A glycine, with no side chain to cover its backbone, lay near the end of a glutamate-rich helix in the target, the small ribosomal subunit protein bS6 from Synergistota. That helix, a neighbouring one and the adjoining loops formed the site for a 124-residue nanobody.

Target sequence: MRPYEMLVLMSAELEDHKEEIEKIEEVLTGLEGEIVKTDAWGRKRLAYPIDKKTEGFYALFTFKLSPDQLGELNRVLGLRPNVYRQMVIRLDEK

Starting nanobody: QVQLVESGGGLVQAGDSLRLACAASGITSSKLAMGWFRQAPGKEREYIARISWKGTLIYYADSVKGRYTISRDNAKNTAYLQMNSLKPEDTANYYCAAGYALDPKNPEDEVKYWGQGTQVTVSS

The two are predicted to dock like this:
């Protein structure tokens, strides 16, 4: 297992961002990942609009996961309509 | 290999209760949501309940809300569906499912494992 950070940009229009965060955490643990930390950064103005929206909600997930599961992680998050973007960074590389 | 085995189905009368169980074998480190679907003859499969692995995200379809209660015991890798005040309309084959979040909008997209089903028949 390797250490990662994942920044997720989701719709600012969600009624309950904690629920969406928990669902993303369940994807991670369903892939046998270990969640180290989850930080809700909150609503932020976007550098450019996405679907004519000028705000998004950011959350940072710090976790350990087998690299073999990254493809499945990206696939499953791509099915979520409220997740606009995700960016995964491996923490033990520069 | 992960297998889901449903039990507790049967024939009951209207107003009775039943408790279904779904035991998962072969799951060791995966932490999956568990849910129930049902399919009556000639009807489309209906998503009726889900509980997240932590037990904090619970869903019920309007057709069963207030009558059915989902729970789980993670030490036994088992989910339970308590079905009270059963009606003839509840007659169906009941299927357990395990998956990621099992979001009510598109739950089947997140199913990883299906059970084989257990029949519940409610006579009037």
């Amino acid at each position: 297992m390797r250490p990662y950070e994942m920044l997720v940009l989701m719709s600012a229009e969600l009624e309950d961002h904690k629920e969406e965060i928990e669902k993303i955490e369940e994807v991670l643990t369903g892939l046998e990942g270990e969640i180290v930390k989850t930080d809700a950064w909150g609503r932020k103005r976007l550098a450019y609009p996405i679907d004519k929206k000028t705000e998004g909600f950011y959350a940072l997930f710090t976790f350990k996961l087998s690299p073999d599961q990254l493809g499945e992680l990206n696939r499953v998050l791509g099915l979520r309509p409220n997740v606009y973007r995700q960016m995964v960074i491996r923490l033990d590389e520069k | 290999q992960v297998q889901l085995v449903e039990s507790g189905g049967g024939l009951v009368q209207a107003g009775d209760s039943l408790r279904l169980a779904c035991a998962a074998s072969g799951i060791t480190s995966s932490k999956l949501a568990m849910g129930w679907f049902r399919q009556a003859p000639g009807k489309e499969r209906e998503y009726i309940a889900r509980i997240s692995w932590k037990g904090t995200l619970i869903y019920y379809a309007d057709s069963v809300k207030g009558r059915y209660t989902i729970s789980r015991d993670n030490a036994k890798n088992t989910a339970y569906l308590q079905m009270n005040s059963l009606k003839p309309e509840d007659t169906a084959n009941y299927y357990c499912a395990a998956g990621y979040a099992l979001d009510p909008k598109n739950p089947e997209d997140e199913v990883k494992y299906w059970g084989q089903g257990t029949q519940v028949t409610v006579s009037s």

Nothing here was measured: the structures were computed, and each change in binding reflects a prediction about that variant's interface. Residues are numbered sequentially along each chain, not by an antibody scheme. Each mutant carried one replacement in the binder and was compared with the template, meaning the best design up to that point.

Asp103Leu, in CDR3, was predicted to make the binder bind much more loosely. The aspartate had lain against the target's Lys23 and formed salt bridges with it and with Arg80, despite the like charge of the target's Glu20 nearby. With leucine, no reliable binding arrangement emerged. A hydrocarbon side chain cannot pair with these cations, which probably explained the loss, and the starting design remained the template.

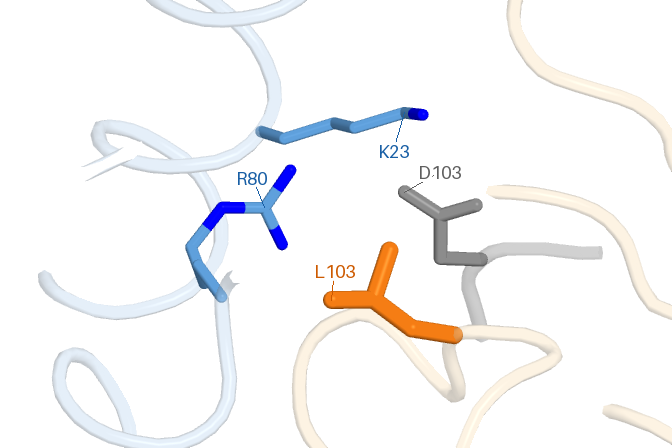
Asp103Leu beside the target's Lys23 and Arg80, with the old side chain in gray, the new one in orange and target residues in blue. Only one of the repeated predictions is pictured each time, with dashes for its possible hydrogen bonds; the text counts only contacts that most of the models share.

Within CDR1, the Lys31Gly change increased the predicted affinity. Lysine had rested on the target's Thr29, with a hydrogen bond between their backbones. Glycine kept a backbone hydrogen bond to Thr29 and added one to the backbone of the target's Gly30. The binder's Ala33 now bonded through its backbone to Glu26, and its Trp53 settled against Glu26 and Thr29. In exchange, the binder's Ser29 and Ser30 lost their hydrogen bonds to Glu32, and its Tyr100 lost one to Glu72. Removing the side chain seemed to let the loop fit the helix more closely. This mutant became the template.

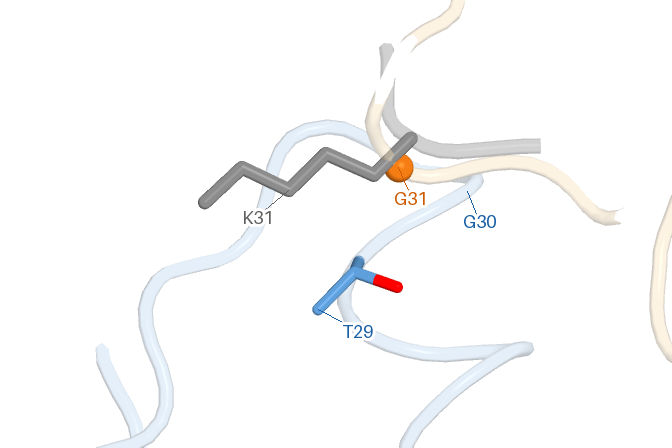
Lys31Gly with the target's Thr29 and Gly30.

Following Ser30Leu, next door in CDR1, the binder was expected to bind more tightly. The serine no longer had a steady partner, and leucine only grazed the target's Thr29 and Gly30. The gains appeared in CDR2, where Ser52 formed a hydrogen bond to the target's Glu22 and Lys54 came to lie against the same residue. The benefit may therefore have been indirect, through the way the loops sat. Leu30 was carried forward alongside Gly31.

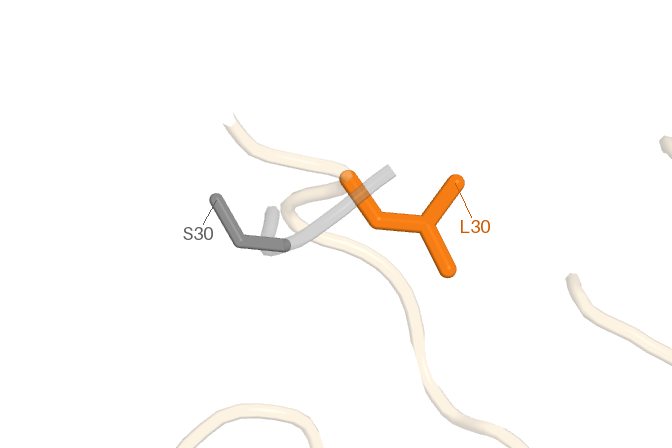
Ser30Leu, with no target residue near enough to be drawn.

The Tyr100Arg variant engaged the target far less strongly than the template in the prediction. This CDR3 tyrosine had covered the target's Val27, Gly30 and Val76, a nonpolar patch spanning both helices. Arginine kept only the Val76 contact and brought its positive charge close to the target's Arg75. The binder's Ala101 and Asp103 also stopped resting on Lys23. A broad ring apparently suited this patch much better than a flexible cation, so tyrosine stayed.

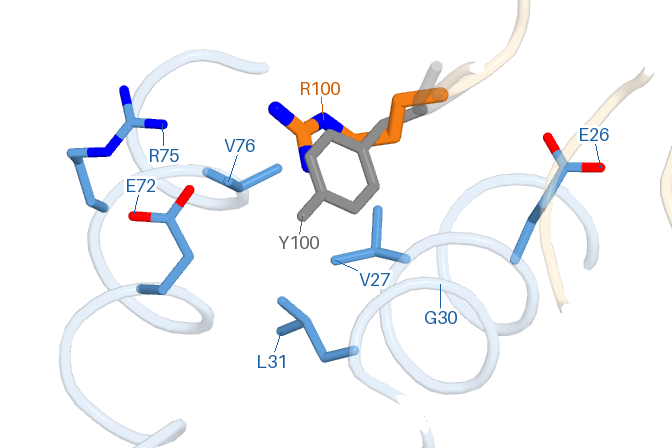
Tyr100Arg among the target's Glu26, Val27, Gly30, Leu31, Glu72, Arg75 and Val76.

According to the prediction, Gly31Tyr made the binder much worse at holding the target. Tyrosine leaned on the target's Thr29 and kept the backbone bond to Gly30, but the hydrogen bond to Thr29 disappeared. Although the binder's Tyr100 regained its bond to Glu72, Ser52 and Lys54 let go of Glu22, and the Ala101 backbone lost a bond to Glu26. Making room for the ring probably disturbed the fit along the helix, and glycine was retained.

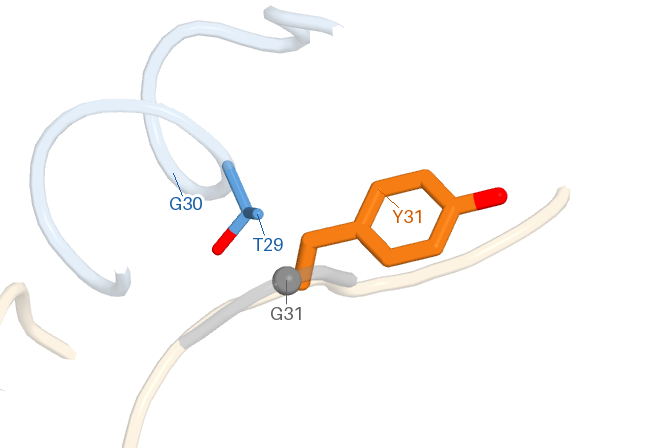
Gly31Tyr with the target's Thr29 and Gly30.

After Ala33Asn, the modelled hold on the target was far looser than the template's. This CDR1 alanine had hydrogen-bonded to the target's Glu26 through its backbone, whereas the mutant could not be placed on the target with any certainty. Asparagine can donate hydrogen bonds, but its extra bulk may have crowded a spot where the main chain already did that job. Alanine stayed.

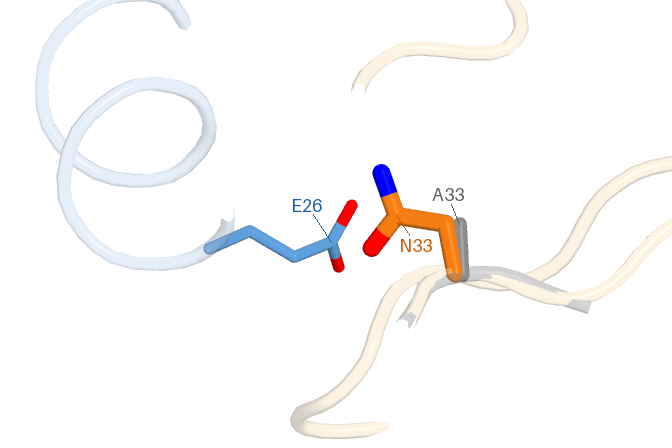
Ala33Asn near the target's Glu26, with the mutant laid onto the template's pose.

With Leu30Ile, the binder was predicted to bind about as well as the template. Leucine's light touch on the target's Thr29 and Gly30 gave way to no consistent contact at all. That slight contact thus seemed dispensable, with either aliphatic isomer serving here. The template kept leucine.

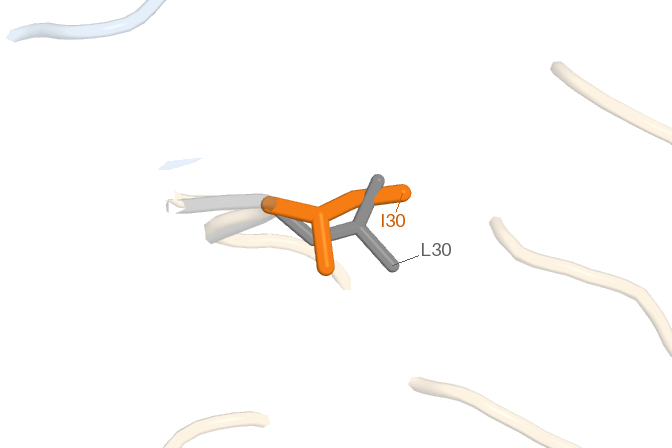
Leu30Ile, shown without target residues because none lay close enough.

In CDR3, the Glu110Arg change left the computed affinity essentially unaltered. Glutamate had formed a salt bridge with the target's Arg80, while arginine instead hydrogen-bonded to the backbone of Leu79. Since even a charge reversal was tolerated, either the salt bridge was worth little or the new bond made up for it. The replacement was not adopted.

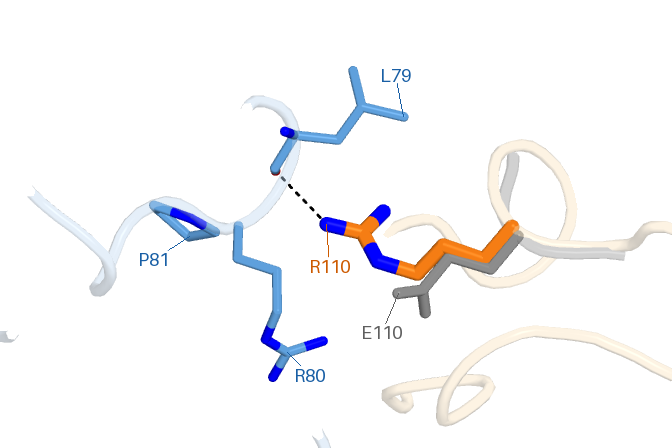
Glu110Arg beside the target's Leu79, Arg80 and Pro81.

Following Ala101Asp, also in CDR3, the binder was expected to bind less tightly. Aspartate preserved alanine's contact with the target's Lys23 and its backbone bond to Glu26, and it added salt bridges to Lys23 and Arg80. However, the binder's Ser52 and Leu57 both lost hold of Glu22. The extra carboxylate, close to the binder's Asp103 and the target's Glu26, may have shifted the fit at a cost that the new ion pairs could not repay. Alanine was kept.

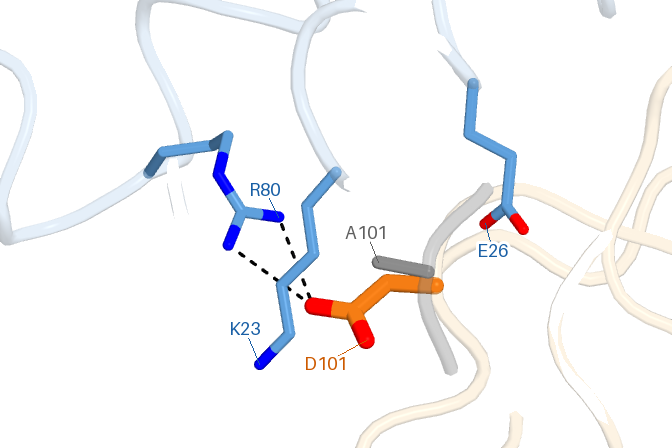
Ala101Asp with the target's Lys23, Glu26 and Arg80.

The Gly31Asp variant was modelled as engaging the target much less strongly than the template. Aspartate lay against the target's Thr29 and kept the backbone hydrogen bond to it, but the bond to Gly30 was lost. An acid may have been unwelcome beside this acidic helix, yet neutral tyrosine had also fared badly, so having a side chain at all was the likelier problem. The template was unchanged.

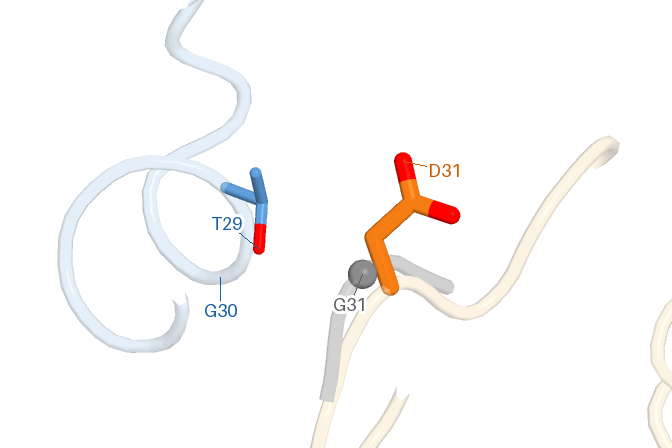
Gly31Asp next to the target's Thr29 and Gly30.

By the prediction, Glu110Val made the binder better at holding the target. The salt bridge to the target's Arg80 was given up, valine merely brushed Val76 and Leu79, and the binder's Trp53 lost its contact with Thr29. These contacts did not readily explain the gain. Perhaps a compact nonpolar group suited the edge of the hydrophobic patch better than either long, charged side chain. Val110 joined Leu30 and Gly31 in the template.

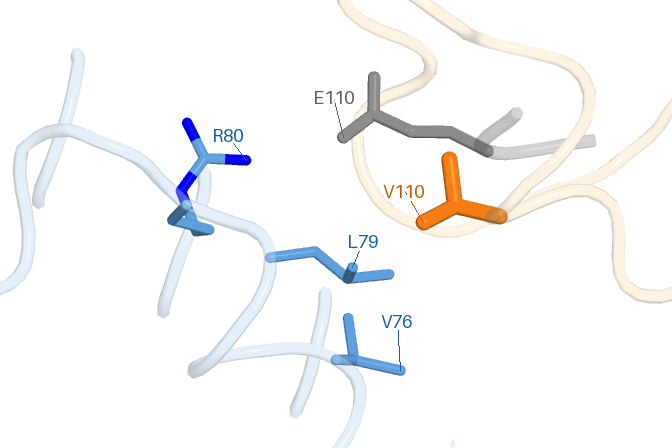
Glu110Val near the target's Val76, Leu79 and Arg80.

After Leu30His, the binder's predicted grip was looser than the template's. Histidine skimmed the target's Thr29 and Gly30 much as leucine had, but contacts elsewhere changed. The binder's Ile27 left Glu32, Ala33 lost its bond to Glu26, and Ser52 lost its bond to Glu22, while the Asp109 backbone gained one to Arg75. As polar serine had also ranked below leucine, an aliphatic residue here may have helped to position the loops. Leucine stayed.

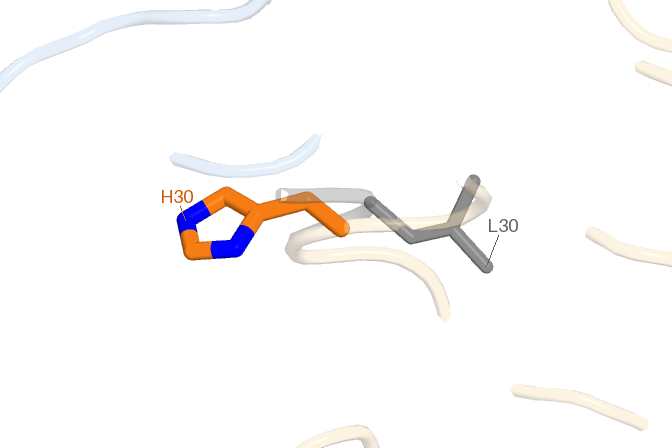
Leu30His, with no target residue within drawing range.

With Lys112Tyr in CDR3, the binder was predicted to bind far more loosely. Lysine had donated a hydrogen bond to the backbone of the target's Gly30, and the tyrosine mutant had no dependable docked structure. Carbonyls at the C-terminal end of a helix are good partners for an ammonium group, and a rigid, neutral ring probably could not take its place. Lysine was retained.

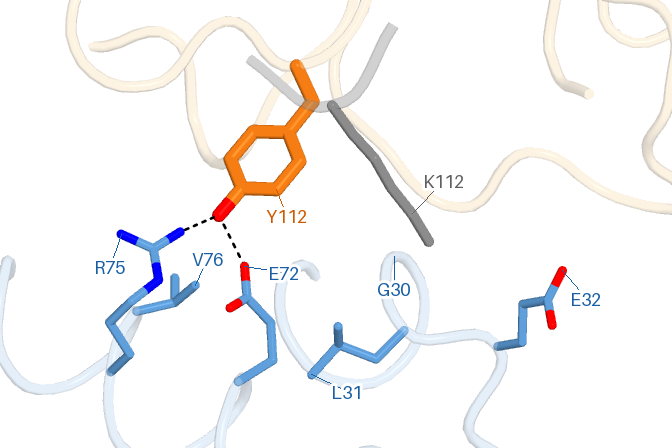
Lys112Tyr amid the target's Gly30, Leu31, Glu32, Glu72, Arg75 and Val76.

Within CDR2, the Thr56Ser change made no real difference to the predicted affinity. Both residues hydrogen-bonded to the target's Glu22, which suggested that the hydroxyl was the useful part and the methyl group added little. The template kept threonine.

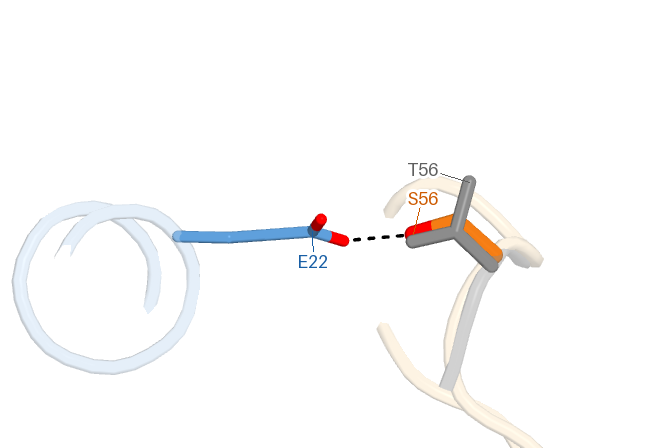
Thr56Ser with the target's Glu22.

Following Ser52Lys, the binder was expected to bind much less tightly. This CDR2 serine had hydrogen-bonded to the target's Glu22, and with lysine the model found no convincing complex. A cation might seem a natural match for the target's Glu22 and Glu26, but this one was probably too long for the space, and the target's Lys23 was also near. Serine stayed.

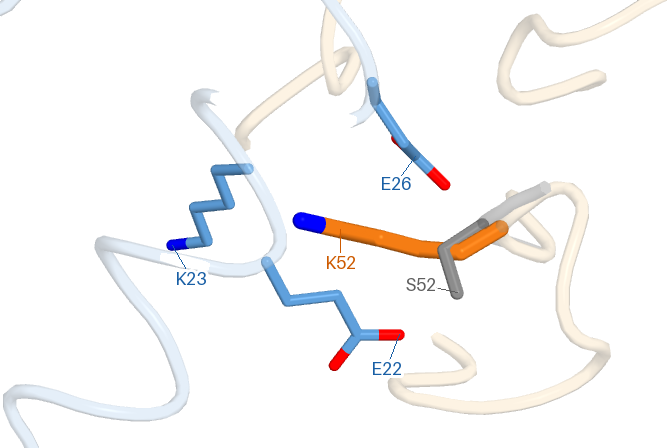
Ser52Lys beside the target's Glu22, Lys23 and Glu26.

The Gly31Arg variant engaged the target less strongly than the template in the model. Arginine rested on the target's Thr29 but made neither of glycine's backbone hydrogen bonds. The binder's Trp53 regained Thr29 and its Asp109 backbone bonded to Arg75, while Ile27 lost Glu32, and Ser52 and Lys54 lost Glu22. Basic, acidic and aromatic residues had now all ranked below glycine, pointing to room or backbone flexibility as the requirement. Glycine was kept.

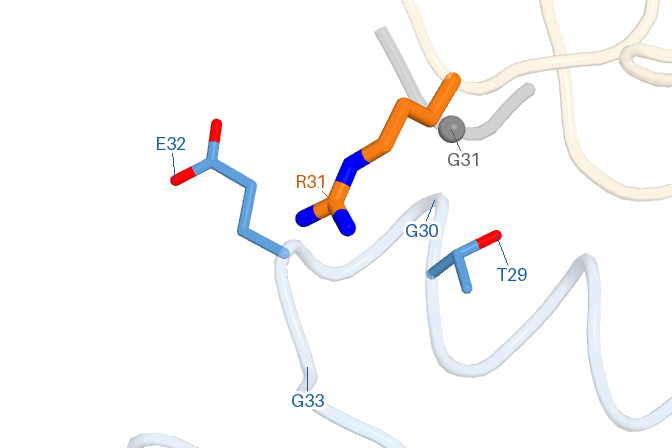
Gly31Arg with the target's Thr29, Gly30, Glu32 and Gly33.

The best design overall was Ser30Leu+Lys31Gly+Glu110Val. It was predicted to bind far better than the starting nanobody, with a confidently modelled interface.

Final sequence: QVQLVESGGGLVQAGDSLRLACAASGITSLGLAMGWFRQAPGKEREYIARISWKGTLIYYADSVKGRYTISRDNAKNTAYLQMNSLKPEDTANYYCAAGYALDPKNPEDVVKYWGQGTQVTVSS

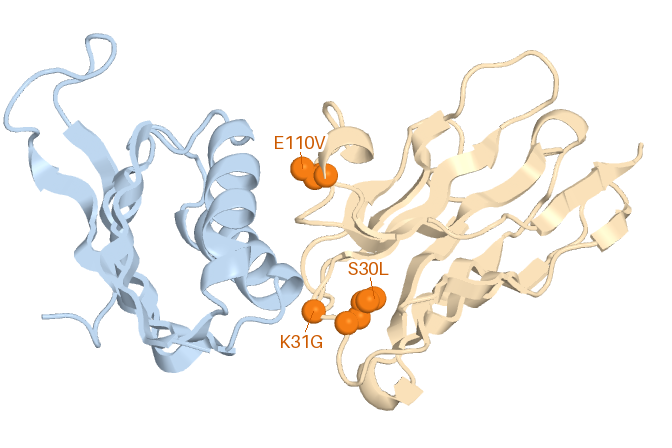
The final complex, with the target in pale blue, the binder in pale orange and side chains that differ from the start as orange spheres.

For this target, the predictions favored a close fit along the acidic helix. That meant glycine at binder position 31, whose backbone met the target's Thr29 and Gly30, and alanines at 33 and 101, whose backbones met Glu26. The target's Glu22 was served by small hydroxyl residues, serine at 52 and threonine or serine at 56. The binder's Trp53, Lys54 and Leu57 also lined this helix, though they were never varied.

In CDR3, the predictions favored tyrosine at 100 over the target's Val27, Gly30, Leu31 and Val76, aspartate at 103 for Lys23 and Arg80, and lysine at 112 for the Gly30 backbone. At the margins they preferred aliphatic residues, leucine or isoleucine at 30 and valine at 110. They disfavored larger side chains at 31, 33, 52 and 101, a cation at 100, and loss of the charge at 103 or 112. Added salt bridges were no guarantee of tighter predicted binding when the fit along the helix suffered.